Substitutions in a minibinder against an Aha1-like domain

The target was the Activator of Hsp90 ATPase homologue 1/2-like C-terminal domain-containing protein.

Target sequence: MSLGFSVSGRIGKPVAEVFDAVVNPKKLSGYFTTIGGASAPLVAGSAVVWWGKVPVEADEVVKDSRIVLRWDATDADGNPAYKTRIEMNFEPLDDGGTFVTIAESGWQEGAVGLKKSYLNCEGWSQMLACMKAYVEYGINLRDGYYRSEMKGEPASENNI

Starting binder sequence: DDDDDDAELVRELREALEGDDDPEVREAVRDLREYERQPGEYNFLLARKIIDKAKALVRRRRR

This is the structural model for those sequences.
Amino acid sequence: MSLGFSVSGRIGKPVAEVFDAVVNPKKLSGYFTTIGGASAPLVAGSAVVWWGKVPVEADEVVKDSRIVLRWDATDADGNPAYKTRIEMNFEPLDDGGTFVTIAESGWQEGAVGLKKSYLNCEGWSQMLACMKAYVEYGINLRDGYYRSEMKGEPASENNI
Amino acid sequence: DDDDDDAELVRELREALEGDDDPEVREAVRDLREYERQPGEYNFLLARKIIDKAKALVRRRRR
Repeated sequence: MSLGFSVSGRIGKPVAEVFDAVVNPKKLSGYFTTIGGASAPLVAGSAVVWWGKVPVEADEVVKDSRIVLRWDATDADGNPAYKTRIEMNFEPLDDGGTFVTIAESGWQEGAVGLKKSYLNCEGWSQMLACMKAYVEYGINLRDGYYRSEMKGEPASENNI
Repeated sequence: DDDDDDAELVRELREALEGDDDPEVREAVRDLREYERQPGEYNFLLARKIIDKAKALVRRRRR
């Protein structure tokens, strides 16, 4: 059994809208790939580039239902060392909403893999929250969300 | 405080790599600078990718 985690939440929109917000690079860039974009729609058997630099392999893309991706995971030194599997499931709910589950598994056993799994769990959790805000309300919640410059003194605005 | 730790690490990595003419290192330095300039604009998953790349480059130079 490999290490893995799962995060989930309800998005109050039909499954087709929620699913499209992930596979459609224009929409995905409204809340997730906001820097550098996404190079192409997610299509089964293809590869895309997120943020202009991160390759992602799309193993499965089942319309309005499931997405399975793979991408690099790193060792303690930051070198790519293996791949993890990302599975997203989209379940239509009786109330007209969608229950979304995002899981990532295949983490290296031991302290390094466990620590990195916790960090990615945080990241996917935050992505899910941003997805909900975008799909339900059209808001880019990640703007200033994570490491806001509000915590430190800004550089002079004249030096942009 | 996690925010303070990340900012210090990013600065240290950039300073360790700055001045290297290797195109791969220069790209990593540019990514670190942009992250430092606007950390709230970066997805946490992307930030980790950038930081991990920089760590690998520093380790490679130290052997």

All structures and binding outcomes described here were computed, not measured.

The first design changed the starting binder, the initial template, from E to I at position 41, and predicted affinity fell. In the binder loop before helix 3, E41 had lain near the like-charged target D143, whereas I41 rested against target I35. Replacing apparent repulsion with a nonpolar contact looked favorable, so the contacts did not explain the result.

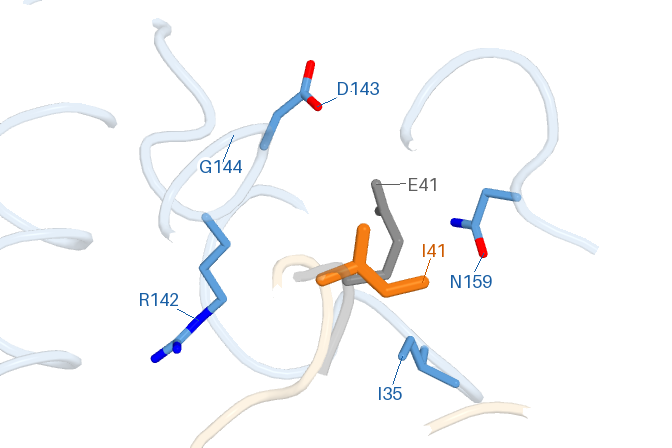
E to I at position 41 near target I35, R142 and D143, with the old side chain gray, the new one orange and target residues blue. In every panel, a dashed line is a polar contact in that particular model; the text counts only contacts that most of the models share.

Substituting D to N at position 3, R to V at 48 and D to E at 52 decreased predicted affinity sharply. Neutral N3 lost the salt bridge to target R147, while V48 still touched target L119. The longer E52 kept the salt bridge to target K116 but lost the hydrogen bond to T74 and the packing against T74 and G78. No substitution could be blamed individually.

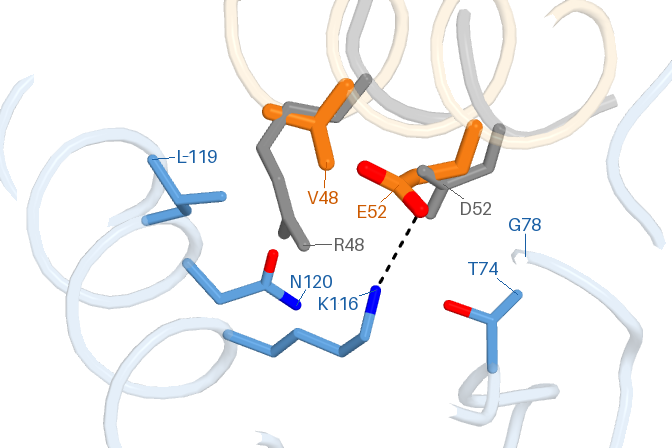
D to E at position 52 and R to V at 48, with target T74, K116 and L119.

With D to P at position 31, the design ranked lower. D31, in helix 2, had formed a salt bridge with target K53, which proline only grazed. The lost charge pair and proline's poor fit within helices were both plausible causes.

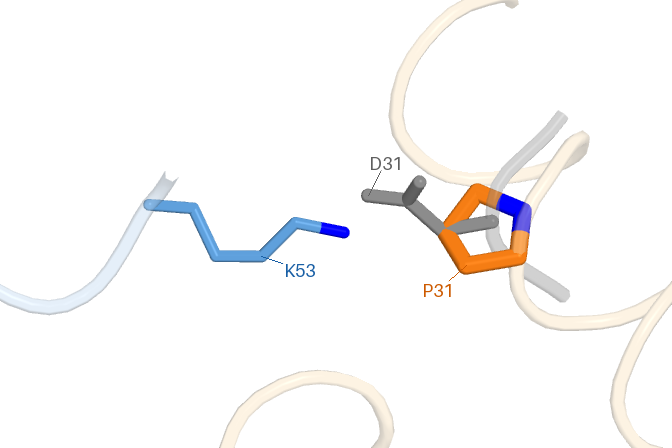
D to P at position 31, beside target K53.

The next design combined R to G at position 37, G to D at 40 and L to I at 46, and was far less likely to bind, by the model. No reliable complex was predicted. In the template, R37 had been peripheral, G40 had made a backbone hydrogen bond with target G144, and L46 had touched target I35, W51 and K53. Restricting the loop's flexible glycine or branching the helical side chain may have disturbed these contacts.

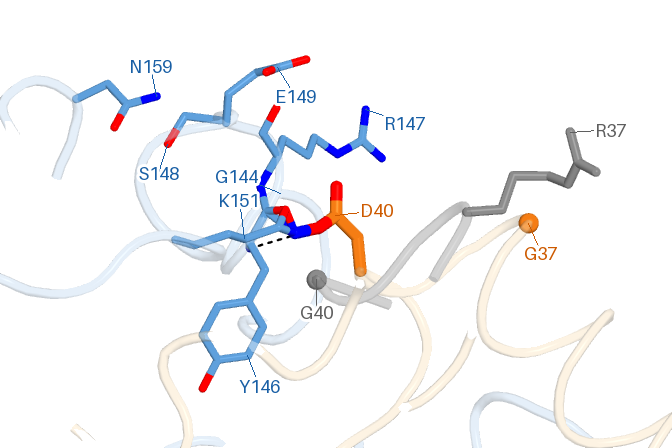
G to D at position 40 and R to G at 37, near target G144, R147 and N159.

Changing R to Y at position 37, R to T at 48 and D to Q at 52 produced a large fall in predicted affinity. The binder's placement became uncertain. Neutral glutamine could not reproduce the salt bridge from D52 to target K116, and threonine offered less reach toward target L119, although these effects were not separated.

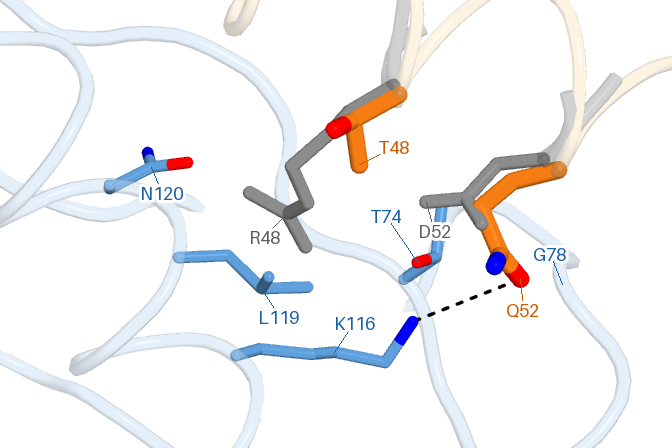
D to Q at position 52 and R to T at 48, with target T74, K116 and L119.

After N to V at position 43, F to R at 44 and L to N at 45, the modelled interface deteriorated severely. No dependable arrangement emerged. These positions, at the start of helix 3, had covered target F32, W51, W71, L119 and W124, among others. Making two hydrophobic side chains polar together probably suited this largely aromatic surface poorly.

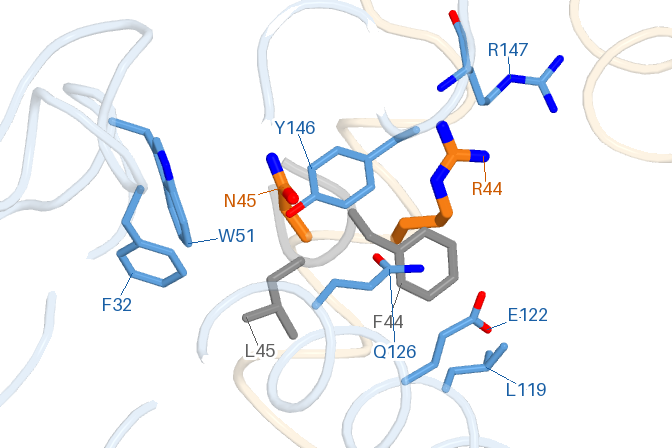
L to N at position 45 and F to R at 44, laid onto the earlier design's pose, near target F32, W51 and L119.

A design carrying only L to R at position 45 ranked far lower. It could not be placed with confidence. L45 had occupied a pocket formed by target F32, W51, W71, N120, G123 and W124, where a charge may have been hard to accommodate in this template.

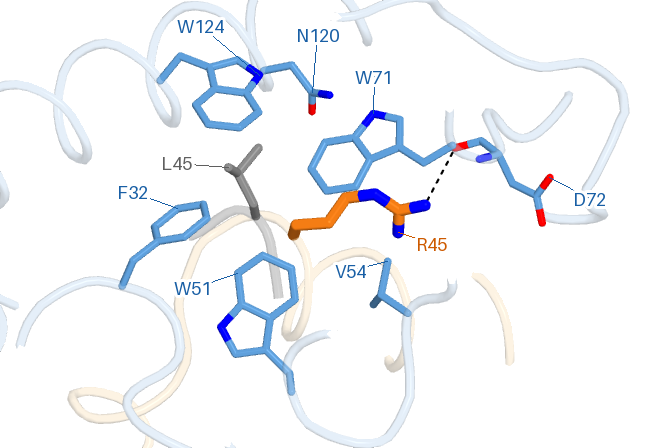
L to R at position 45, among target F32, W51, W71 and W124.

Substituting K to Y at position 49 raised predicted affinity. K49, in helix 3, had touched target V54 and W71 and hydrogen-bonded to the D72 backbone. Tyrosine instead bonded to the target K53 backbone and lay against K53 and V54. Its broad ring and hydroxyl may have suited this strand better, while also removing a positive charge near K53. This design became the template.

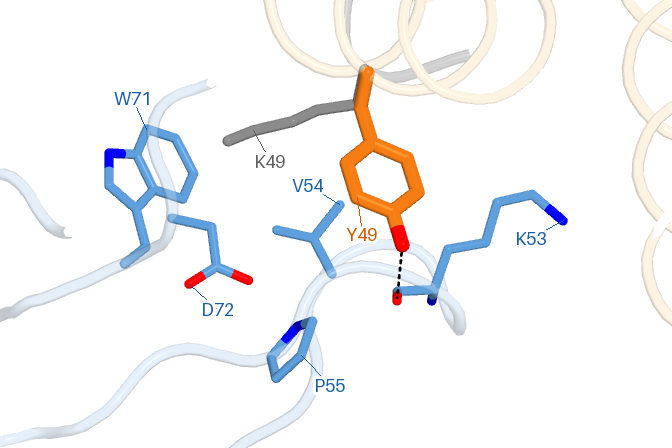
K to Y at position 49, with target K53, V54, W71 and D72.

With I to V at position 50, predicted affinity was essentially unchanged. Both helix 3 side chains touched target K53, suggesting that the extra methyl group mattered little. The template was retained.

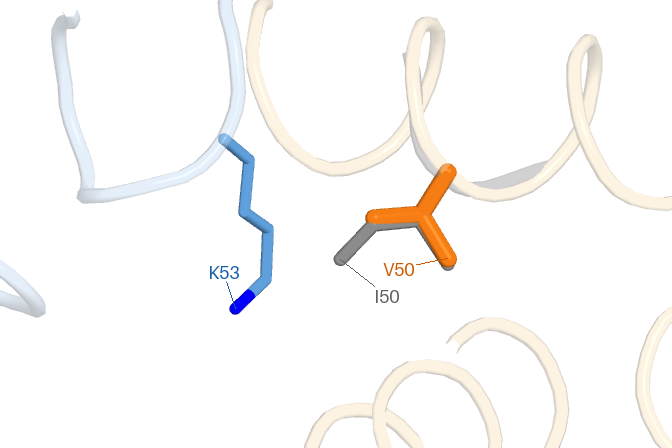
I to V at position 50, beside target K53.

L to R at position 45, now made alongside Y49, ranked about level with the template. Arginine kept only W51 and W71 of leucine's target contacts but hydrogen-bonded to the D72 backbone, while binder helix 1 gained contacts with target M150 and K151. Removing K49 may have freed that backbone site and relieved charge repulsion, which would explain the contrast with the earlier arginine design. The substitution was not kept.

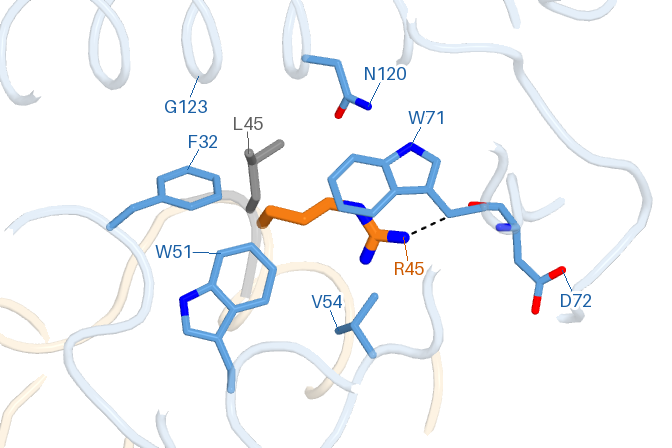
L to R at position 45, with target W51, W71 and D72.

The modelled interface improved with L to F at position 45. Phenylalanine touched the same target residues as leucine, including F32, W51, W71 and W124, so the larger ring probably filled the aromatic pocket more completely. Neighboring binder N43 also gained a hydrogen bond to the target F32 backbone. This design was carried forward as the template.

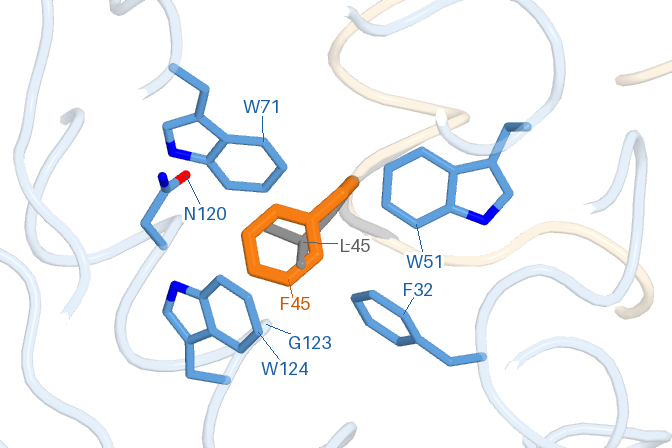
L to F at position 45, among target F32, W51, W71 and W124.

Combining F to I at position 44, I to V at 50 and R to K at 61 increased predicted affinity. I44 remained against target E122 and G123 but lost phenylalanine's contact with L119. Positions 50 and 61 had no persistent target contact before or after. Elsewhere, binder D6 and A7 gained backbone hydrogen bonds with target K151, and N43 met target Y146 while losing its bond to F32. The gain could not be assigned to one substitution, and all three entered the template.

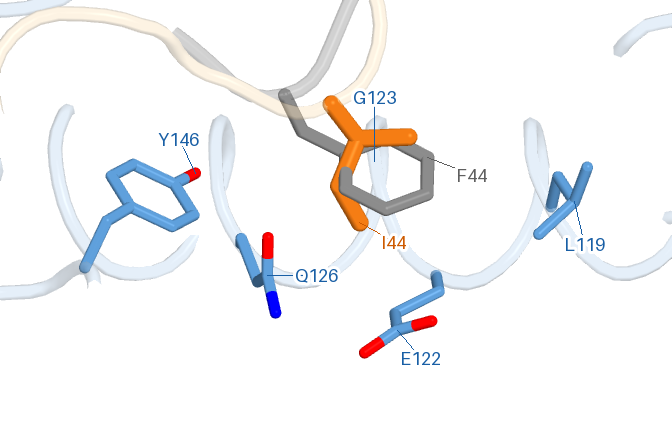
F to I at position 44, with target L119, E122 and G123.

A design with Q to N at position 38 was less likely to bind, by the model. Q38, in the binder loop, had only brushed target I35, and the shorter asparagine made no lasting contact. Helix 1 lost its bonds to target K151 and its V10 contact with M150, suggesting an indirect effect through loop positioning.

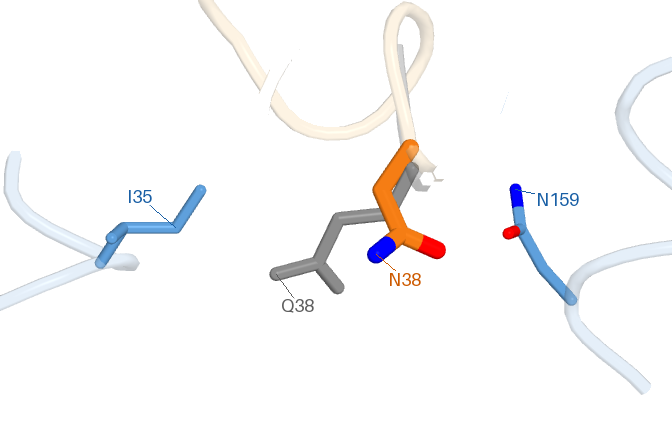
Q to N at position 38, near target I35 and N159.

Predicted affinity decreased with G to A at position 40. The loop backbone kept its hydrogen bond to target R142 but exchanged R147 for Y146 as a partner, and alanine touched G144. Binder D6 and A7 lost their bonds to target K151. Even a methyl group apparently shifted the fit against this target loop.

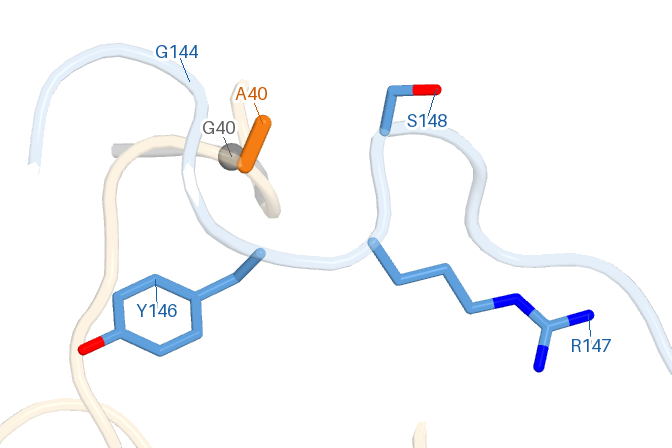
G to A at position 40, with target G144, Y146 and R147.

Substituting D to H at position 6, P to N at 39 and D to E at 52 gave a design that ranked far lower. No credible binding arrangement was found. All three original residues had contacted the target: D6 at K151, P39 at S148 through M150, and D52 at T74, G78 and K116. Every design that altered D52 fared badly, but none altered it alone.

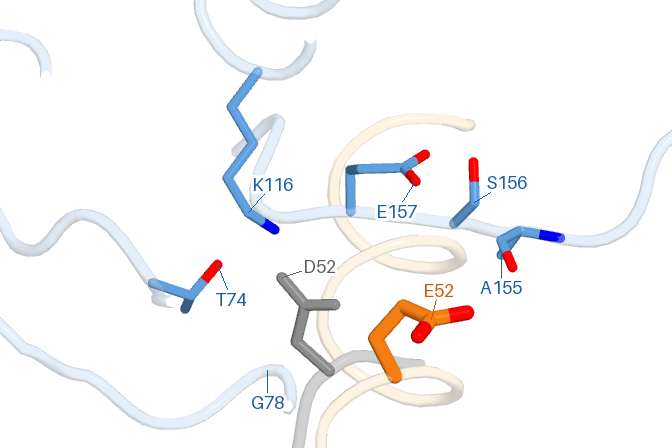
D to E at position 52, with target T74, G78 and K116.

With P to Y at position 39, the modelled interface deteriorated. Proline had nestled against target S148, E149 and M150, whereas tyrosine scarcely reached M150. Helix 1 again lost contacts with target M150 and K151. The compact, rigid proline probably held the binder loop in a more complementary shape.

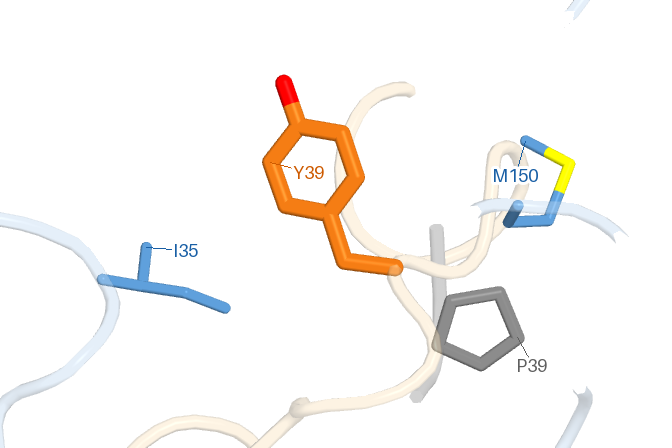
P to Y at position 39 near target I35 and M150, with the old binder laid onto the new pose.

The substitution L to P at position 46 lowered predicted affinity. Leucine had touched target W51 and K53, while proline retained only W51. Binder E34 and V50 picked up contacts with target K53, but helix 1 lost its bonds to K151. Proline's shorter reach and missing backbone amide hydrogen may have compromised the start of helix 3.

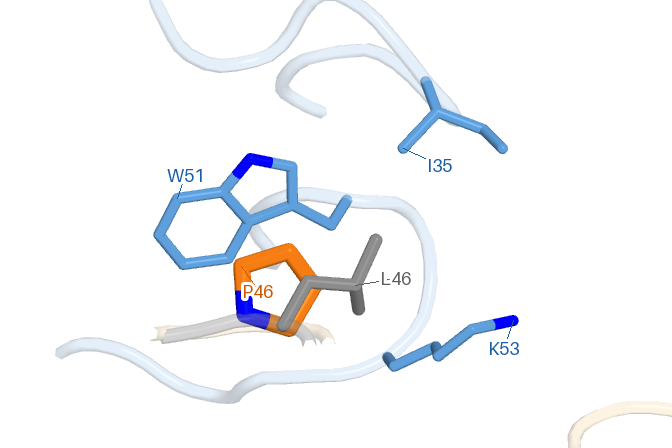
L to P at position 46, with target I35, W51 and K53.

Changing D to I at position 6, V to M at 10 and Y to L at 42 caused predicted affinity to fall steeply. I6 and M10, in helix 1, no longer engaged target K151 and M150, and L42 only skimmed target I35, against which tyrosine had rested. Binder Y35 and E36 also lost contact with target M150. The losses could not be apportioned among the substitutions.

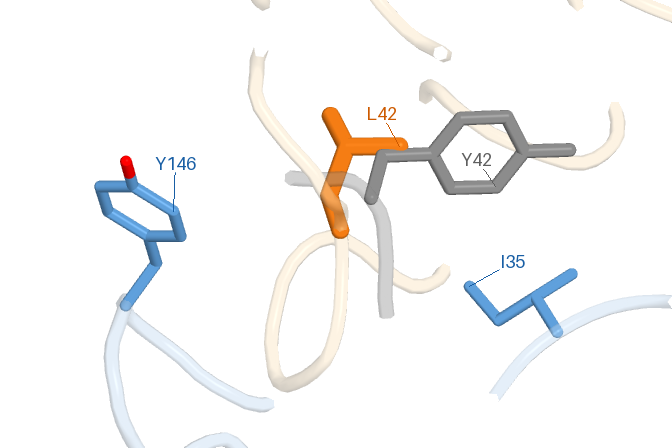
Y to L at position 42, near target I35 and Y146.

The best design overall carried F to I at position 44, L to F at 45, K to Y at 49, I to V at 50 and R to K at 61. It ranked far higher than the starting binder, and its interface was predicted with confidence.

Final binder sequence: DDDDDDAELVRELREALEGDDDPEVREAVRDLREYERQPGEYNIFLARYVIDKAKALVRRKRR

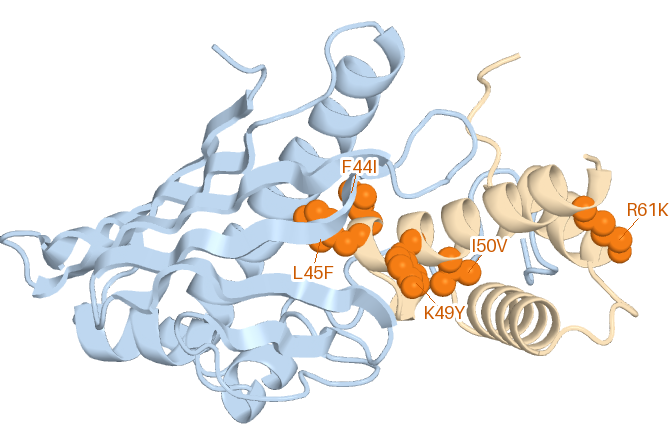
The final complex, with the target pale blue, the binder pale orange and side chains differing from the start as orange spheres.

The predictions favored an interface centered on binder helix 3, with phenylalanine at 45 in the target's aromatic pocket, tyrosine at 49 along target K53 and V54, and leucine at 46 against target W51 and K53. Hydrophobic residues at 44 and aspartate at 52, paired with target T74 and K116, accompanied every improvement, although neither was tested alone. Binder D31 and R59 supplied charge partners for target K53 and D77. The predictions also favored retaining binder Q38, P39, G40 and E41, a loop that appeared to help bring helix 1 against target M150 and K151. They disfavored proline at 31 or 46, added bulk at 39 or 40, and arginine at 45 while lysine occupied 49.